The surface this nanobody covers is a helix, the strand beside it and the loop that joins them. It belongs to a HicB family antitoxin from a type II toxin-antitoxin system of the Terrabacteria group.

Here is the target: MKTKTREAKTLKDYLKFQYPITLYPEIEGGYTVEIKELPGCITQGETLEEALEMIEDAKTAWITVNLELGNPIPLPSTERKYSGRFVVRLPSTLHQQLAEEAERNGVSLNQMVSTLLAERHGKNSRL

Here is the starting nanobody: QVQLVESGGGLVRTGGSLRLSCAASGSTSLILAMKWYRQAPGLQREWIATITRSGSVHYASSVEGRFTGSRENEETVYLYLNNLEPEDTAVYYCEVMLFGTLESYWGQGTQVTVSS

Predicted structure:
């Protein structure tokens, strides 16, 4: 039987995520505001500033309640056009080779990999 | 079902002061804000102030500088009315904003009358 020994995310961890916020200006004034990815996380404010504060409070309350109940909390679908950050899974032997090469050259593993990717990509763009 | 009770209204002379209070009870949901409104005879209800869960207070421009909102605890807020004028005569209402709903819960109001 596999043991999944991963530390559960806390309220602080979830508050670091950027959940998209949807604002609906009302004809009579004021705003309805929600986080669609957290179902039922909805509130309102009389001014934009108030509404933005209210939805942050609602987000905190939503996550707190669902953590206490043991319910799964959706992660945001974040649209990133290209942050420059991604995860690469490597064979352990390749990981070791790159780490040792980075050490010999006095650079971080991240710097080594970035350079190698840039060099390879530059060669391919001749074509 | 939440129940709201406003109190502290009364008759005062121009330039006088009052402290209104609003107490909420019976809520099974988290209170995100408590808000003050007023309604003078023949006029539409007017938003006055919002006291948020985090303790911020937002004011309508018509009362900023004269009225001060504060929170005693999660279920009780105050509105300090200073330098009152006859135009401040109204029934003052408290509204509670609950987590998870857009429905409004209101008290019965408290009458403020400012005489010349």
């Amino acid at each position: 039987m596999k043991t999944k020994t991963r530390e559960a995310k806390t309220l602080k961890d979830y508050l670091k995520f950027q959940y998209p916020i949807t604002l609906y200006p009302e004809i009579e004034g004021g705003y309805t505001v929600e986080i669609k990815e957290l179902p039922g996380c909805i509130t309102q404010g009389e001014t934009l500033e108030e509404a933005l504060e209210m939805i942050e409070d609602a987000k905190t309350a939503w996550i707190t309640v669902n953590l206490e109940l043991g319910n799964p909390i959706p992660l945001p679908s974040t649209e990133r056009k290209y942050s420059g950050r991604f995860v690469v899974r490597l064979p352990s032997t390749l990981h070791q080779q790159l780490a040792e090469e980075a050490e010999r050259n006095g650079v971080s593993l991240n710097q080594m990999v970035s350079t190698l990717l840039a060099e390879r990509h530059g060669k391919n763009s001749r074509l | 079902q939440v129940q709201l009770v406003e109190s502290g209204g009364g008759l005062v002379r121009t330039g006088g002061s009052l402290r209104l209070s609003c107490a909420a009870s019976g809520s099974t949901s988290l209170i995100l804000a408590m808000k003050w409104y007023r309604q003078a005879p023949g006029l539409q209800r007017e938003w006055i102030a919002t006291i948020t869960r985090s303790g911020s207070v937002h004011y309508a421009s018509s009362v900023e500088g004269r009225f001060t909102g504060s929170r005693e605890n999660e279920e009780t807020v105050y509105l300090y009315l200073n330098n009152l004028e006859p135009e401040d005569t109204a029934v003052y209402y408290c509204e509670v904003m609950l987590f998870g709903t857009l429905e409004s819960y209101w008290g019965q109001g408290t009458q403020v009358t400012v005489s010349s």

Numbering runs sequentially along each chain, with no antibody scheme. Every structure and outcome here is computed, so take them as plausible guesses rather than measurements.

The target's loop and helix present an acidic stretch, E46, E50, E53 and D57, alongside nonpolar M54, A58, A61 and W62. At the start, the binder's CDR2 hydrogen bonds to E50 and E53, its CDR1 lies against the helix, and its CDR3 reaches both the helix and the strand at I42 to Q44. Binder K35, Y37 and W47 gather around target E46.

## Step 1: CDR2

We begin with T52R and H58I, which together are expected to help. Binder T52 hydrogen bonds to target E53, whereas the longer, positive arginine forms salt bridges with E53 and D57. Isoleucine gives up the histidine's hydrogen bond and rests against target E50 and E53, and binder S54 also loses its bond to E53. Charge pairing plausibly outweighs these losses, though neither replacement is tested alone. We keep both.

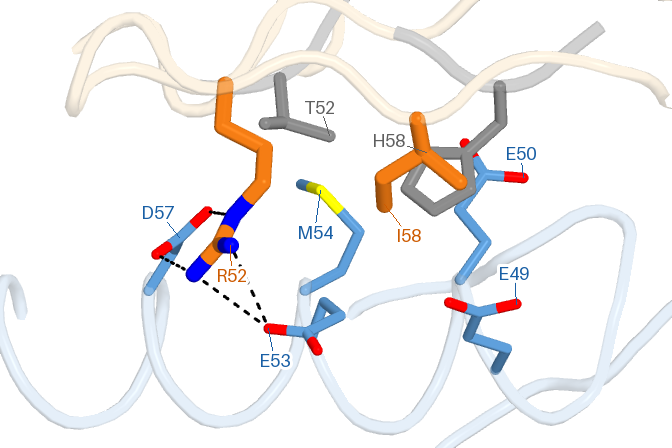
T52R and H58I near target E50, E53 and D57, with old side chains gray, new ones orange and target residues blue. Each close-up shows one of several predicted models, with close polar atoms joined by dashes; the text follows the consensus of the predictions, so the two can differ.

## Step 2: CDR1 and CDR2

Next come L32K, A33G, R52P and R53H, and they are expected to hurt badly. The binder can no longer be placed reliably, so we have only the old contacts to reason from. Binder L32 and A33 cover target M54, which lysine and glycine may do poorly, and proline cannot make the salt bridges of R52.

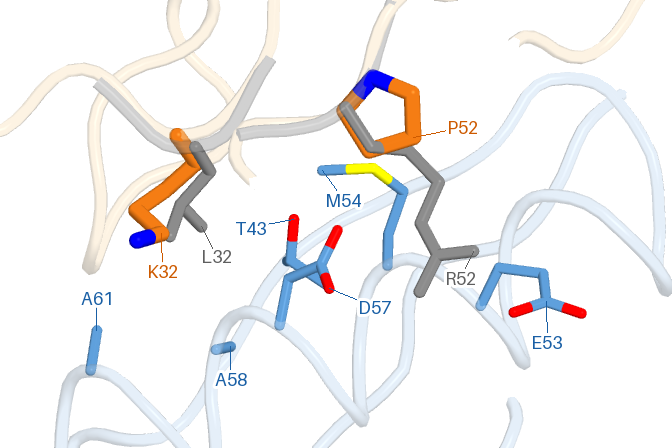
L32K and R52P, overlaid on the earlier pose, near target E53, M54 and D57.

## Step 3: Along the helix

L32P, A33M, R52M and I58L are also expected to hurt greatly, and no dependable complex emerges. Methionine at binder 52 removes the charge facing target E53 and D57. Proline might also distort CDR1, while a larger residue at 33 could crowd target M54.

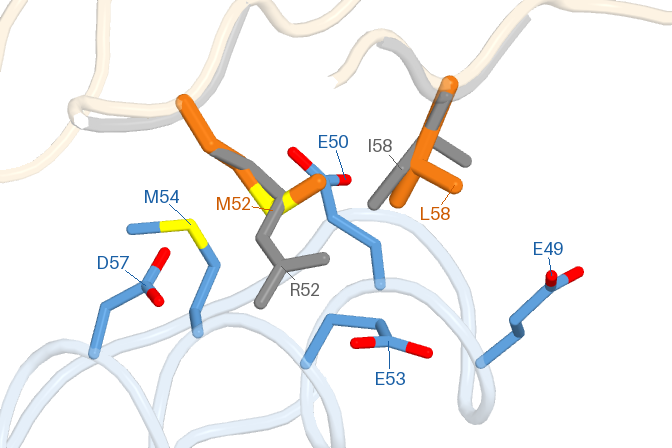
R52M and I58L, overlaid on the earlier pose, near target E50, E53 and D57.

## Step 4: All three loops

We expect L32M, T50S, M97T and G100S to hurt severely. Binder T50 hydrogen bonds to target E50, and binder M97 lies against target Q44. Serine could keep that bond, and methionine at 32 stays nonpolar. With the new placement uncertain, the contacts do not explain so large a loss.

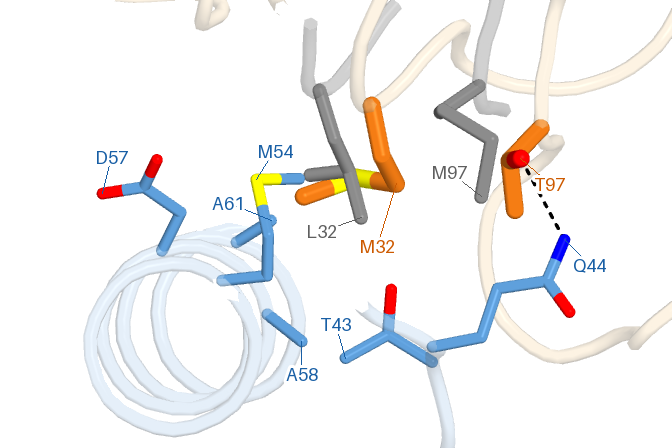
L32M and M97T near target Q44, M54 and A58.

## Step 5: Branches and rings

The combination of L30I, R52W, F99Y and L102V is expected to hurt a great deal, and its binding position is unresolved. Tryptophan brings bulk but no charge to target E53 and D57. Valine may fall short of the strand surface that binder L102 covers, target T32, I42, T43 and Q44.

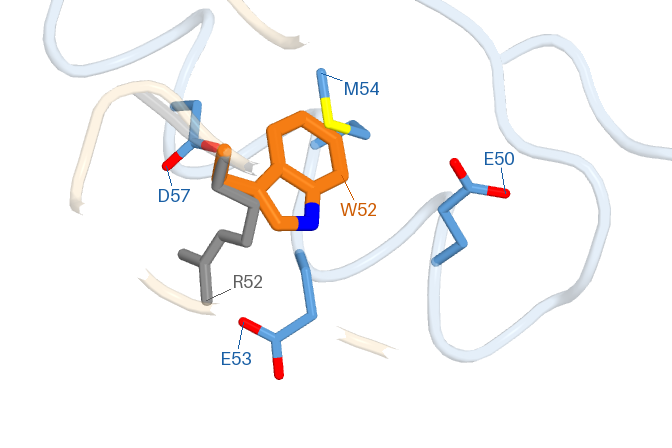
R52W, overlaid on the earlier pose, near target E53, M54 and D57.

## Step 6: Positions 58 and 97

I58N with M97Y is expected to hurt, though less drastically. Asparagine stays against target E50 and adds a hydrogen bond to E53, while tyrosine leans on target Q44 as methionine does. Contacts even grow elsewhere, so they offer no clear reason for the decline. The step 1 design remains the best design so far.

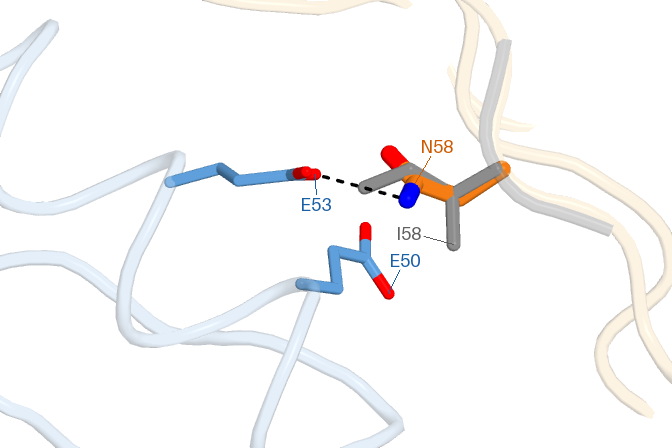
I58N near target E50 and E53, with the old binder overlaid on the new pose.

## Step 7: CDR2 and CDR3

Now take T50L, R53T and F99G, which are expected to hurt sharply. No trustworthy arrangement appears. Leucine cannot supply the threonine's hydrogen bond to target E50, and glycine removes the ring that meets target A61 and W62. Either loss could matter, whereas binder R53 only grazes target D57.

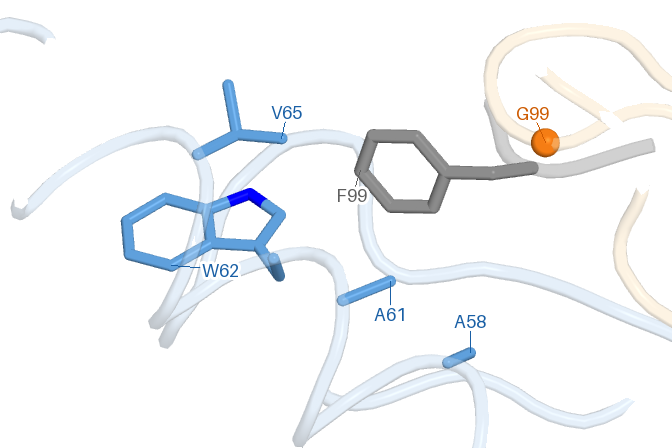
F99G, overlaid on the earlier pose, near target A58, A61 and W62.

## Step 8: Positions 52, 58 and 99

R52N, I58E and F99I are expected to hurt badly, leaving the placement in doubt. The binder loses a positive charge and gains a negative one where it faces target E50 and E53, so repulsion is a reasonable suspicion. It also loses its aromatic ring beside target W62.

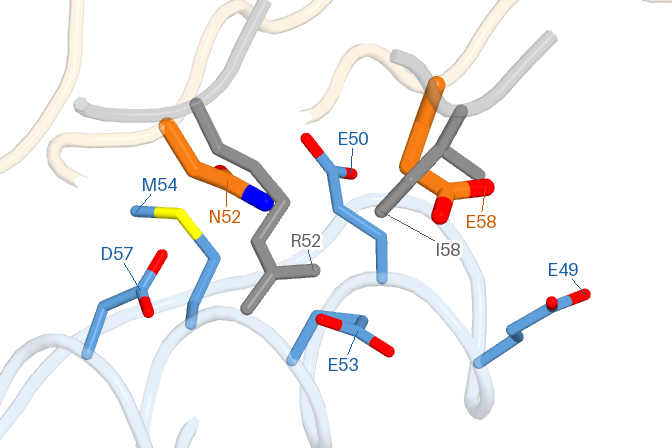
R52N and I58E near target E50, E53 and D57.

## Step 9: Glutamine and tyrosines

Together, L32Q, R52Y, F99Y and L102Y are expected to hurt greatly. Without a reliable complex, we cannot separate their effects. Tyrosine at binder 52 cannot form salt bridges, and a rigid ring at 102 may fit the target's strand less well than leucine.

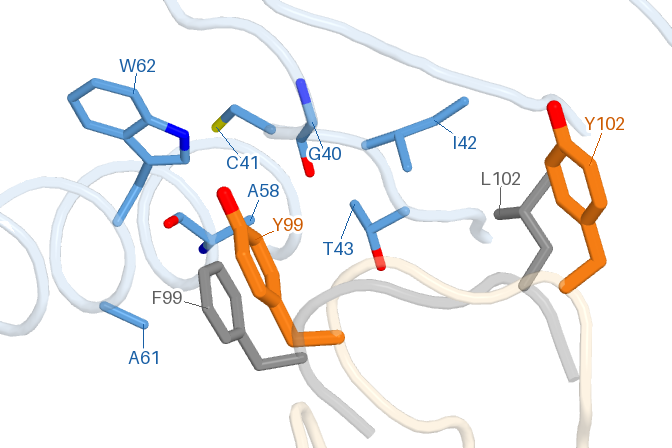
L102Y and F99Y, overlaid on the earlier pose, near target I42, T43, A61 and W62.

## Step 10: Side-chain sizes

We expect A33S, M34F, R52A and I58Y to hurt severely too, and the binder finds no settled position. Alanine at 52 cannot reach the target's acids as arginine does. Binder M34 has no steady target contact, so any effect there may come through the nanobody's own fold.

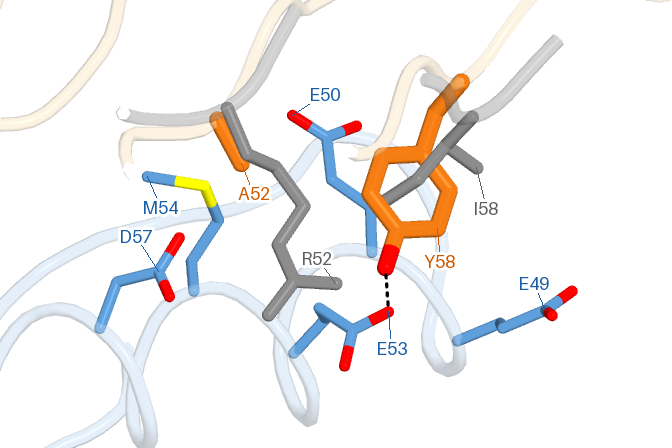
I58Y and R52A near target E50, E53 and D57.

## Step 11: Positions 33 and 102

The pair A33P and L102R is expected to hurt a great deal, again with no credible placement. Proline may strain the binder's backbone beside target M54, and arginine brings a charge to the uncharged patch around target I42. We are still building on step 1.

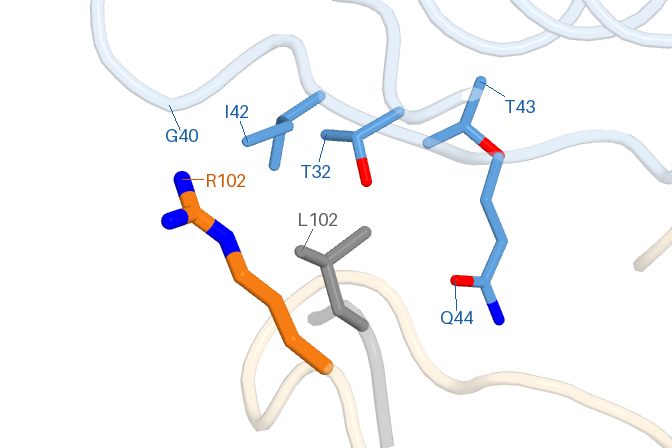
L102R, overlaid on the earlier pose, near target T32, I42, T43 and Q44.

## Step 12: CDR1 and CDR3

L32Q, F99Y and G100F come next, and they are expected to help. Where binder L32 simply rests on the helix, glutamine hydrogen bonds to target T43, D57 and the backbone of M54. Tyrosine at 99 leaves target W62, lies along D57, A58 and A61, and hydrogen bonds to D57. Binder G100 only brushes target G40, but phenylalanine covers nonpolar A61, W62 and V65.

Recall that L32Q and F99Y also appear in step 9. The difference could be the new ring at 100, the retention of binder R52 and L102, or both. All three replacements go forward.

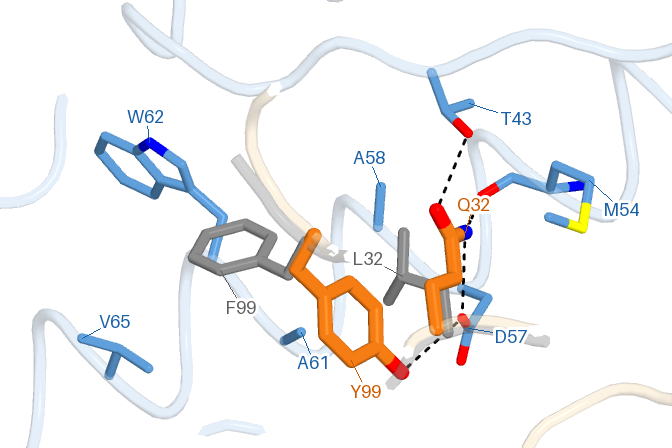
L32Q and F99Y near target T43, M54, D57 and A61.

## Step 13: Positions 99 and 100

Against this new best design so far, Y99D and F100W are expected to hurt badly. Tryptophan meets the same target residues as phenylalanine, but aspartate loses the bond to target D57 and scarcely reaches A61. Aspartate is the likelier cause, since it trades a ring for a negative charge near an acid.

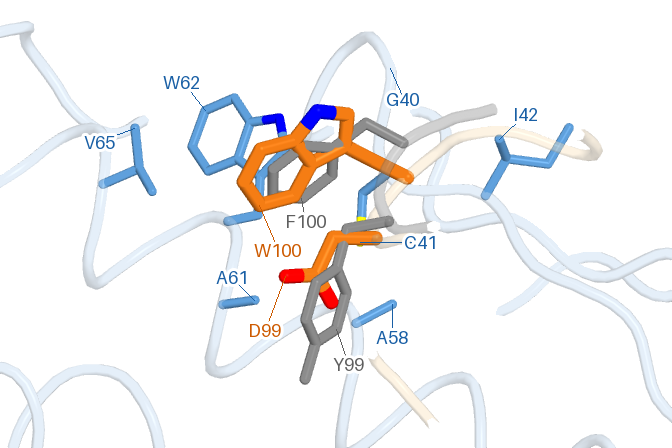
F100W and Y99D near target A58, A61, W62 and V65.

## Step 14: Position 50 and CDR3

T50P, Y99F, F100W and L102S are expected to hurt greatly as well. Proline and phenylalanine lack the hydroxyls of the residues they replace, and the hydrogen bonds to target E50 and D57 disappear. Tryptophan loses target V65, and little serine only skims the strand. Binder E95 also ends up near target E46, a like charge. These losses probably add up.

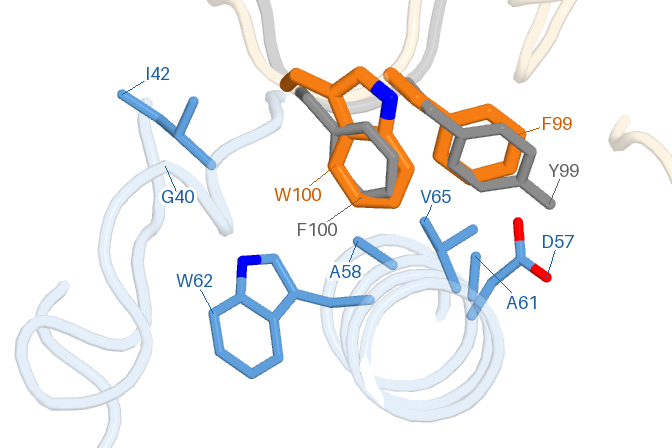
F100W and Y99F near target D57, A61, W62 and V65.

## Step 15: Moving charges

Now we have R52L, I58N, E95S and M97D, a set expected to help. Binder R52, by now paired only with target E53, gives way to a leucine against nonpolar M54. Asparagine at 58 hydrogen bonds to target E50 and E53. Aspartate at 97 loses the methionine's contact with target M54 but hydrogen bonds to Q44. Binder 95 has no steady contact before or after, though removing its charge may offset the new aspartate.

The new contacts apparently outweigh the losses, which include a salt bridge from binder K35 to target E50 and the contact of binder F100 with target V65. So arginine at 52 is dispensable in this setting, and I58N, part of the setback in step 6, can belong to an improvement. We keep all four.

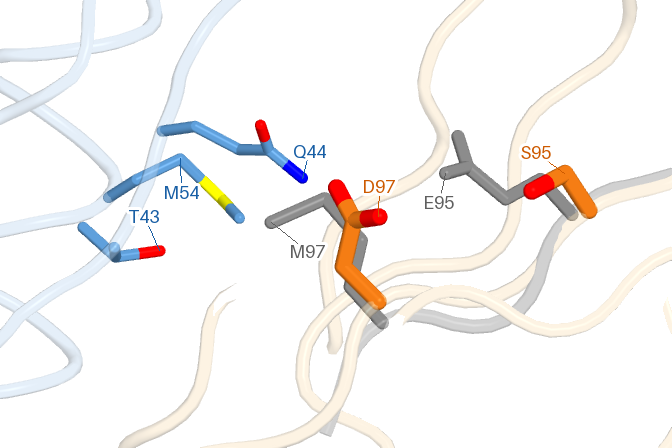
M97D and E95S with target T43, Q44 and M54.

## Step 16: Positions 33 and 100

A33T and F100G are expected to hurt severely. Threonine still touches target M54, but glycine leaves target A61 and W62 and only grazes G40 and I42. The missing ring is the likelier explanation, although the two replacements are not tested apart.

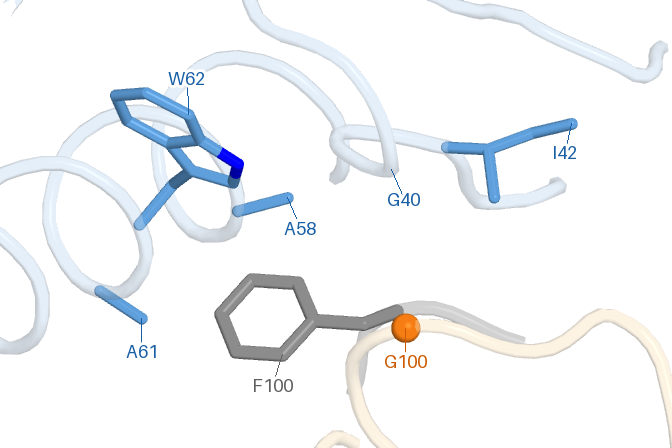
F100G near target G40, I42, A61 and W62.

## What this target wants

The overall best is the design from step 15, which is predicted to bind far better than the start.

Here is its sequence: QVQLVESGGGLVRTGGSLRLSCAASGSTSLIQAMKWYRQAPGLQREWIATILRSGSVNYASSVEGRFTGSRENEETVYLYLNNLEPEDTAVYYCSVDLYFTLESYWGQGTQVTVSS

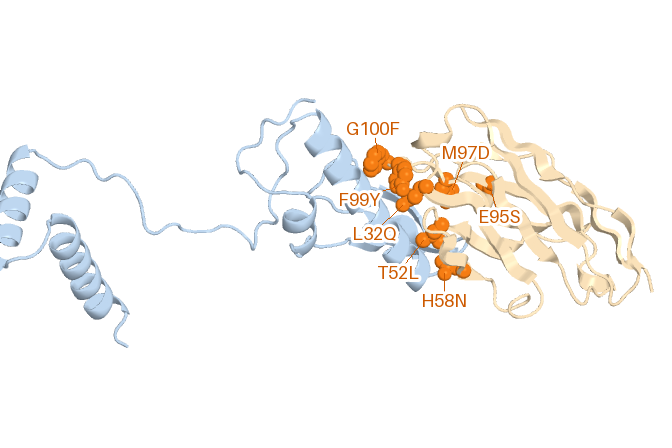
The final complex, with the target pale blue, the binder pale orange and side chains that differ from the start as orange spheres.

The predictions favor a binder that answers the target's acids with hydrogen bond donors: glutamine at 32 and tyrosine at 99 for target D57, threonine at 50 for E50, and asparagine at 58 for E50 and E53. Binder D97 bonds to target Q44, while binder K35, Y37 and W47, never varied, hold the loop at target E46.

They also favor nonpolar cover: phenylalanine at 100 over target A61 and W62, leucine at 102 on the strand, and a small alanine at 33 against target M54. Binder 52 can offer either arginine to the acids or, in the final setting, leucine to M54.

They disfavor designs with prolines at these contacts, a lost ring at 99 or 100, an acid at 58 or 99, or a substitute for binder L102. Every step changes several residues at once, so treat these as predicted preferences for combinations of side chains.